Engineer: How does a small protein grip a surface where greasy side chains lie among acidic ones? It has to bury the former without stranding the latter's charges. That is the problem this site on a DUF86 domain-containing protein poses for an 89-residue minibinder.

Target: MQRDRAYMLDIIEAAKLAVSYIENKRKEDFLNDIQCQDAVIRRLEIIGEAARRITDETMTAFPSLPWREMIGIRNIMIHEYNDVDLDIVFKTVQKDLPSLIKSLEEILK

Starting binder: QIDKEKALKFLKELEKEIDGFAAKLLSGALKKAIERGSPRAKKLVERLFDLKGDTFSESALYKLYRIAKAVKDDESAKKIAEEIEKKKQ

Computed backbone of the complex, before any changes:
Amino acid sequence: MQRDRAYMLDIIEAAKLAVSYIENKRKEDFLNDIQCQDAVIRRLEIIGEAARRITDETMTAFPSLPWREMIGIRNIMIHEYNDVDLDIVFKTVQKDLPSLIKSLEEILK
Amino acid sequence: QIDKEKALKFLKELEKEIDGFAAKLLSGALKKAIERGSPRAKKLVERLFDLKGDTFSESALYKLYRIAKAVKDDESAKKIAEEIEKKKQ
């Protein structure tokens, strides 16, 4: 549980950074900014790496969190980067990560 | 070699039943791989089944099965068909 809390904090930090990288950008700006794209993708990989290390006990205790989705995203970013839909990446960061951050922060309080 | 039109048709319908951001990213990557005729389409079918196969409805599994057949991924098609049979029980 204590190591899992550290991994959850890593997820929160990476998610907050990804959100911050795009929070003042339109989708079109993101699609034309390779440096921002690379930075966001790296944060998503870190989210998946941290999630993969969390124990089954913790995942079972908080089943409403999207553990499989977090774990799966690293594999997609590393192996499918040529086929990654950057529109969906932008929407994921904009729409899904804030909710994930909120849920994790509530667990850790 | 793959049946792009059929694969994309079923993928469009399957996308209506997909939730979760990683599953949506896999669906998008699969669409692009199918459009390009890439052999990676088979791996992406496998990954989508691994991620969502036990939570997909029978209807969603049938669509994924048809995609697997259209991209010539008989191994995934077999696994998906087995999951469909489990849900009928």

Analyst: All structures and binding effects here are computed predictions, not laboratory measurements. Binder helix 2 covers the target's hydrophobic patch around I73, while helix 3 meets target R68, E69 and E80. Each candidate is compared with the baseline, the best design so far.

Engineer: Take A22L/R40Y/R47Y/L51Y. Binder A22 sits against target E69 and I73, both arginines pair with target E80, and L51 touches target R68.

Analyst: It ranks far lower, with no reliable binding pose. Added bulk and the removal of charges facing E80 are plausible causes, but cannot be separated.

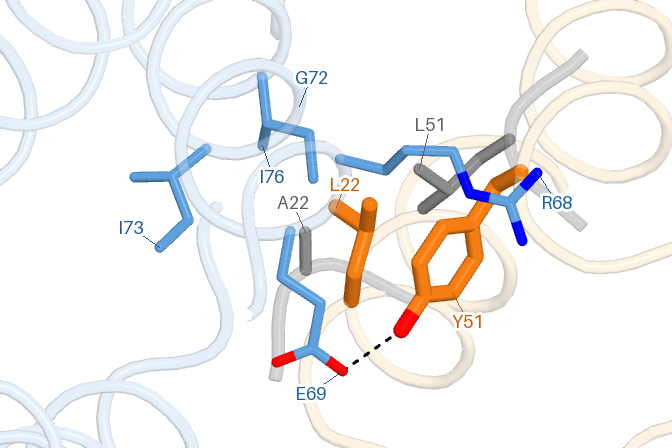
A22L and L51Y near target R68, E69 and I73, with old side chains gray, new ones orange and target residues blue. The close-ups each come from a single predicted structure, whose polar contacts are dashed; the text goes by what most predictions agree on, which may be fewer bonds.

Engineer: What about K24R/L25I in helix 2? K24 grazes target I88, and L25 rests on target I73, I76, I88 and V89.

Analyst: This ranks higher and becomes the baseline. R24 forms a salt bridge with target D96, and I25 shifts to target I73, M77 and V84. Arginine's long reach and broad charged tip probably help, though the repacking may contribute.

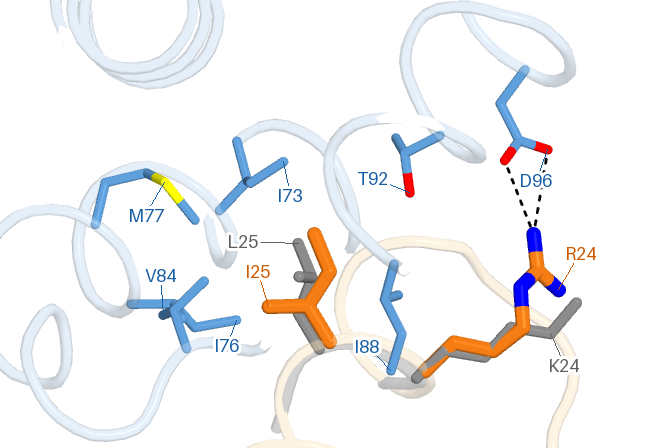
K24R and L25I with target I73, M77, V84 and D96.

Engineer: And F21Y/R47K? F21 nestles among target P66, E69, M70, I73, T92 and D96. R47 lies along target H79 and pairs with E80.

Analyst: The candidate ranks far lower. Y21 loses target M70, while K47 keeps the salt bridge but leaves H79. Tyrosine's hydroxyl may be costly to bury, although lysine could share the blame.

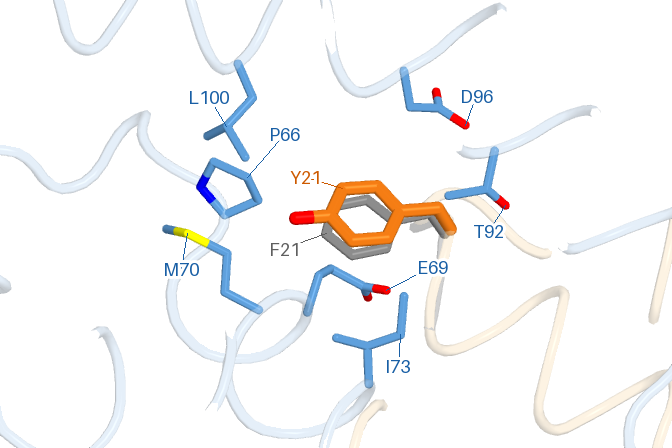
F21Y among target P66, M70, I73 and T92.

Engineer: Suppose it is F21Y/R24L, changing that ring and the arginine paired with target D96.

Analyst: Again, far lower. Y21 loses target P66 and M70, and L24 cannot form the salt bridge. Both tyrosine candidates lose M70, suggesting this pocket prefers phenylalanine, though neither isolates the replacement.

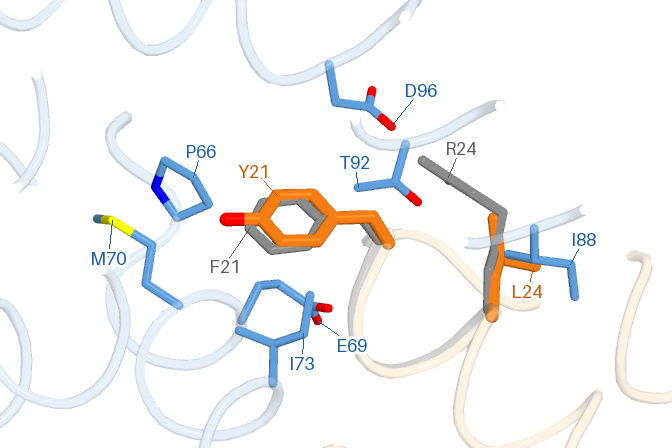
F21Y and R24L near target P66, M70 and D96.

Engineer: How does A22E/G28Y/R40M/D50E fare? A22 adjoins target E69, G28 skims target D83 and I88, R40 pairs with target E80 and D83, and D50 has a backbone hydrogen bond with target R68.

Analyst: It ranks far lower, and no dependable complex emerges. Adding acid near E69 while removing a positive charge could repel this surface, and tyrosine may not fit where glycine does.

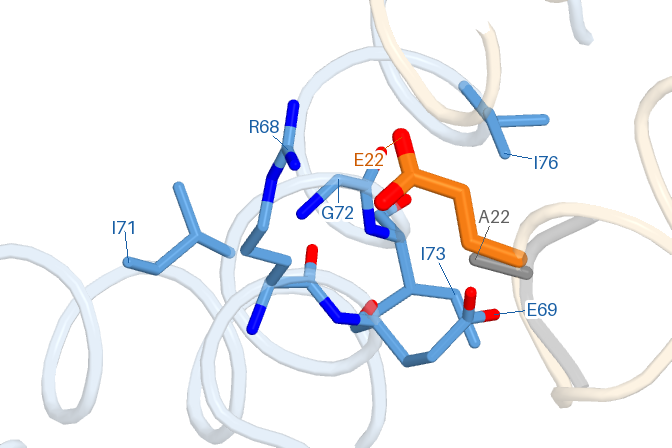
A22E, laid onto the baseline pose, near target E69, G72 and I73.

Engineer: What does R24A do alone, at the position paired with target D96?

Analyst: It ranks lower. Alanine only brushes target I88, and the salt bridge disappears. This isolates the arginine's value, most likely its pairing with D96.

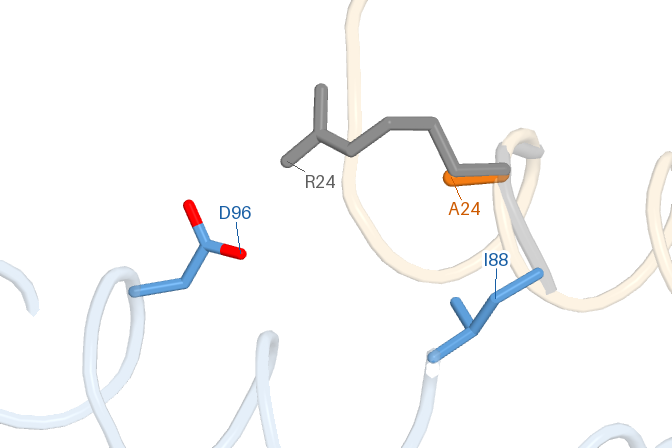
R24A with target I88 and D96.

Engineer: Consider E5K/E17Y/P39D/K72G. None of those binder residues touches the target consistently.

Analyst: The ranking is about level, so the baseline stays. The new residues also make no lasting contact, which probably explains the tolerance.

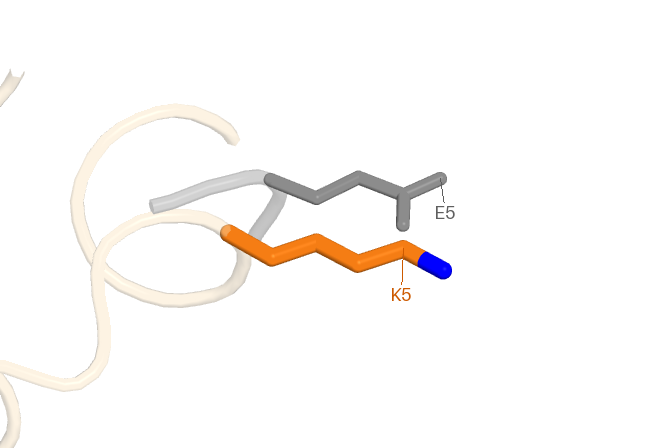
E5K, with no target residue close enough to draw.

Engineer: And A22R/I25W? A22 lies against target E69 and I73, and I25 against target I73, M77 and V84.

Analyst: That ranks far lower, without a trustworthy pose. Both positions face the target closely, so crowding is a reasonable guess, even with arginine's complementary charge.

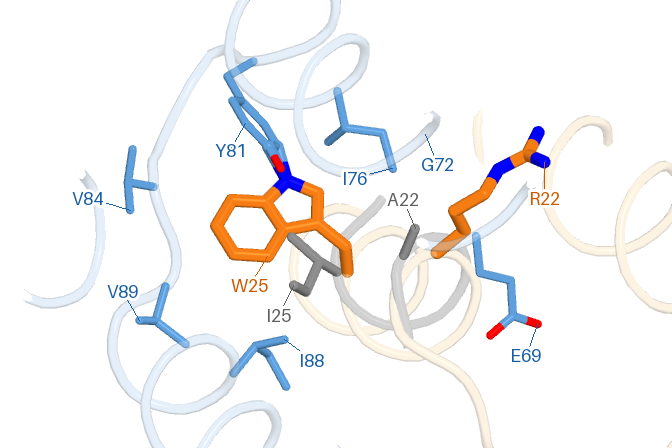
A22R and I25W near target E69, I76 and V84.

Engineer: Then I25M/D54Y, changing that same isoleucine and the helix 3 aspartate paired with target R68?

Analyst: It comes out lower. M25 still finds hydrophobic partners, including target I73, I76 and V89, but Y54 has no stable contact. Losing the R68 salt bridge may outweigh anything methionine offers.

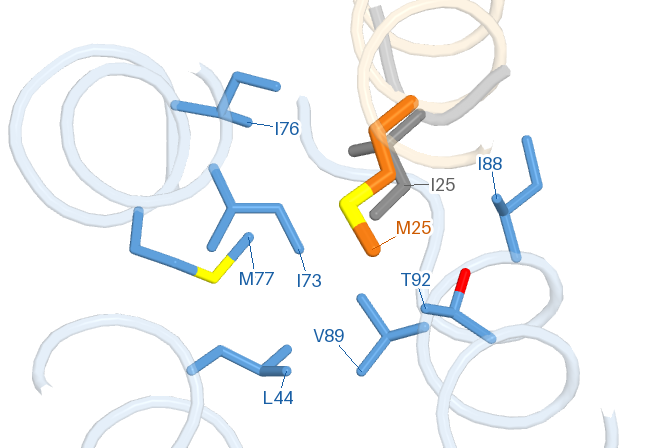
I25M among target I73, I76, V89 and T92.

Engineer: What about L44I? This helix 3 leucine leans on target E80 and D83.

Analyst: It ranks higher and is carried forward. I44 touches only E80. Binder K32 gains contact with target D83 and binder L51 with target E69, while binder R40 loses its D83 salt bridge. The branching may subtly reseat the helix, but the contacts give no clear explanation.

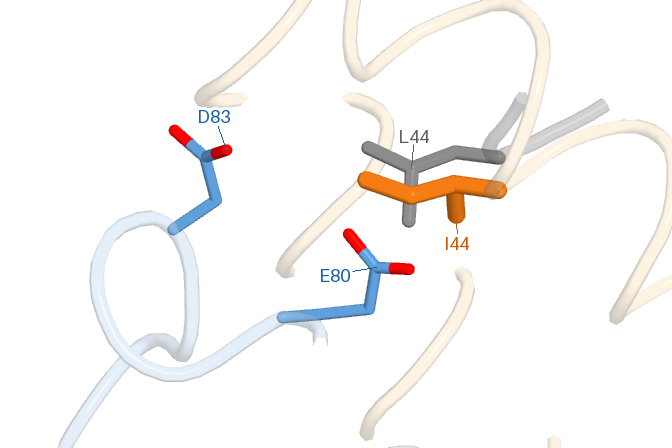
L44I beside target E80 and D83.

Engineer: How about D19L/K32E? D19, in a loop, hardly meets target E69, while K32 lies against target D83 and D85.

Analyst: This one ranks lower. L19 remains peripheral, and E32 brings negative charge close to D85, so repulsion is the likelier cause.

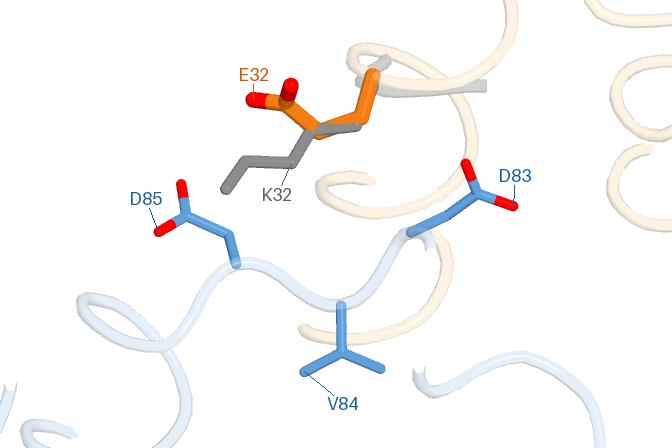
K32E near target D83, V84 and D85.

Engineer: And L26M/S38M? L26 contacts target I76, and the loop residue S38 just grazes target D83.

Analyst: The pair ranks lower. M26 adds target G72, M38 makes no persistent contact, and binder R40 loses its salt bridge with target E80. Extra packing apparently does not compensate.

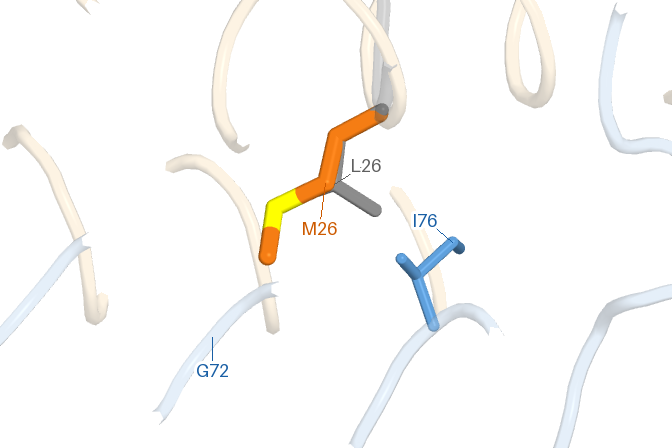
L26M against target G72 and I76.

Engineer: Take R36E/K43S. R36 pairs with target D83 and hydrogen-bonds to the backbone of target N82. K43 is barely within reach of target E80.

Analyst: It ranks lower. E36 sets like charge beside D83, S43 stays marginal, and binder R40 switches from E80 to D83. The acidic target loop seems to favor positive neighbors.

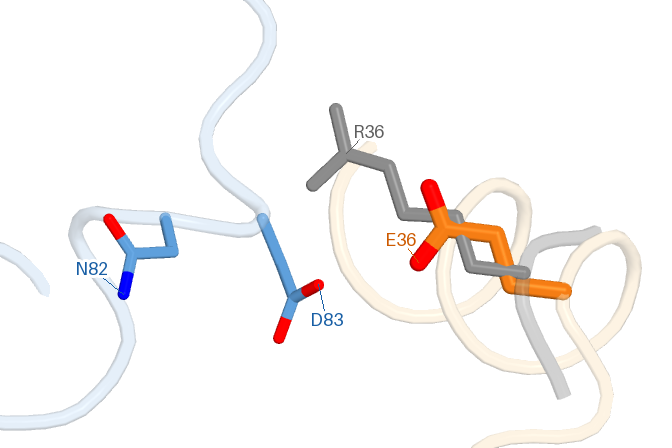
R36E beside target N82 and D83.

Engineer: What of A23V/R24E/S38A/I44R? A23 hydrogen-bonds to target E69 through its backbone, R24 pairs with target D96, S38 skims target D83, and I44 touches target E80.

Analyst: Together they rank lower. V23 keeps the backbone bond, and A38 has no regular contact. R44 pairs with E80 and D83, but binder R40 loses E80. E24 finds target K91 yet sits near D96. New salt bridges may not help when they displace others or bring repulsion.

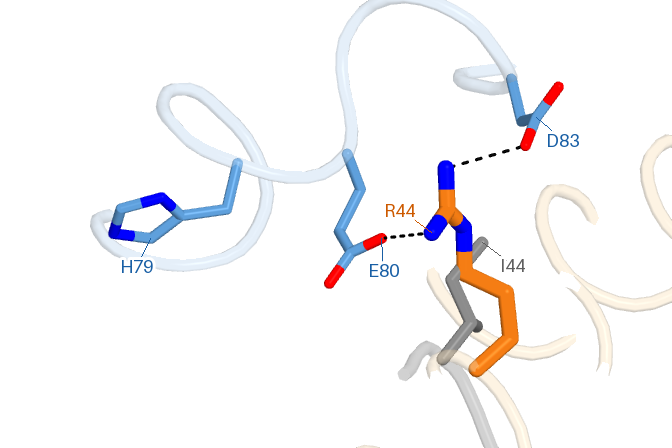
I44R near target H79, E80 and D83.

Engineer: And I25Q/L26A/P39E/E58I? I25 contacts target I73, M77, V84, I88 and T92, and L26 touches target I76. P39 and E58 have no steady partners.

Analyst: This ranks higher, making it the baseline. Q25 lies along much of the same patch, adds target I76, and hydrogen-bonds to the backbone of target D85. A26 nearly loses I76, while E39 and I58 stay uninvolved. Glutamine plausibly combines packing with a satisfied polar tip, but no replacement here is isolated.

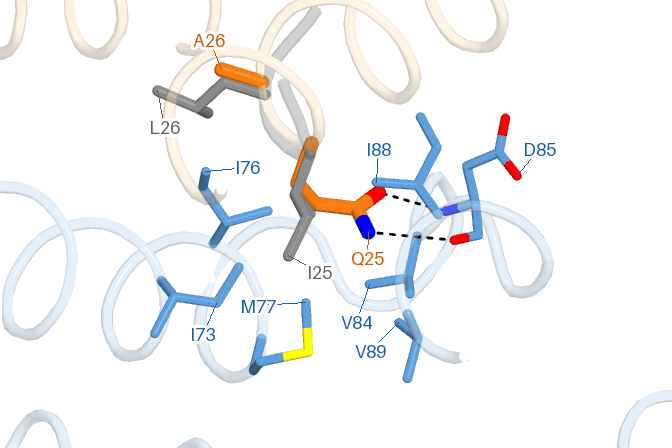
I25Q and L26A near target I73, I76, V84 and D85.

Engineer: How does A26I/R40F/I44D/R47H compare? A26 brushes target I76, I44 touches target E80, and both arginines pair with E80.

Analyst: It ranks far lower. I26 regains I76 and F40 leans on E80, but both arginines' salt bridges vanish. H47 scarcely reaches target N75 and I76, and D44 puts acid near target D83. Poorer charge matching probably dominates.

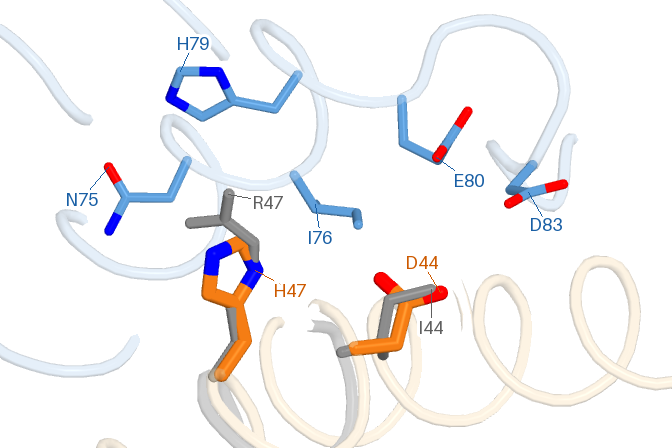
I44D and R47H near target N75, I76, E80 and D83.

Engineer: Which design is best overall?

Analyst: The one carrying K24R/L25Q/L26A/P39E/L44I/E58I relative to the start. It ranks far higher than the starting binder, with a confidently predicted interface.

Final binder: QIDKEKALKFLKELEKEIDGFAARQASGALKKAIERGSERAKKIVERLFDLKGDTFSISALYKLYRIAKAVKDDESAKKIAEEIEKKKQ

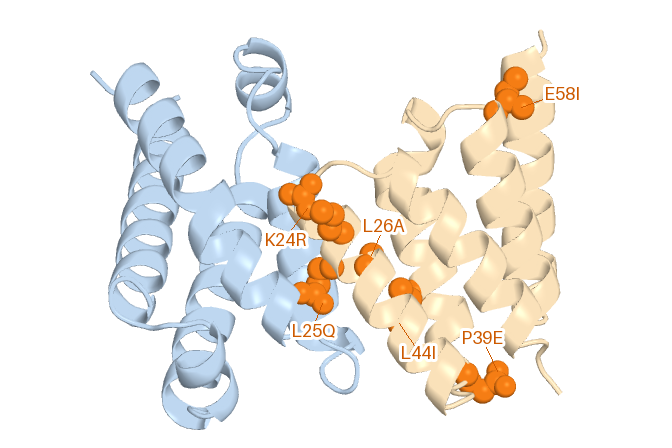
The final complex, target pale blue and binder pale orange, with side chains that differ from the start as orange spheres.

Engineer: So what does this target want?

Analyst: The predictions favor a closely fitted helix 2 bordered by matching charges. On the binder, that means F21 in the pocket by target M70, a small A22 whose backbone bonds to target E69, and Q25 crossing the hydrophobic patch to the backbone of target D85, alongside A26. Isoleucine is preferred to leucine at binder position 44.

Around that core, they favor binder R24 for target D96, K32 and R36 by target D83, R40 and R47 for target E80, and D54 for target R68. Binder K52 also pairs with target E69, though it is never varied. Avoid tyrosine at binder position 21, bulk at 22, tryptophan at 25, and acids facing the target's acids. Only the preferences for R24 and I44 rest on single replacements, and the rest are inferred from combinations.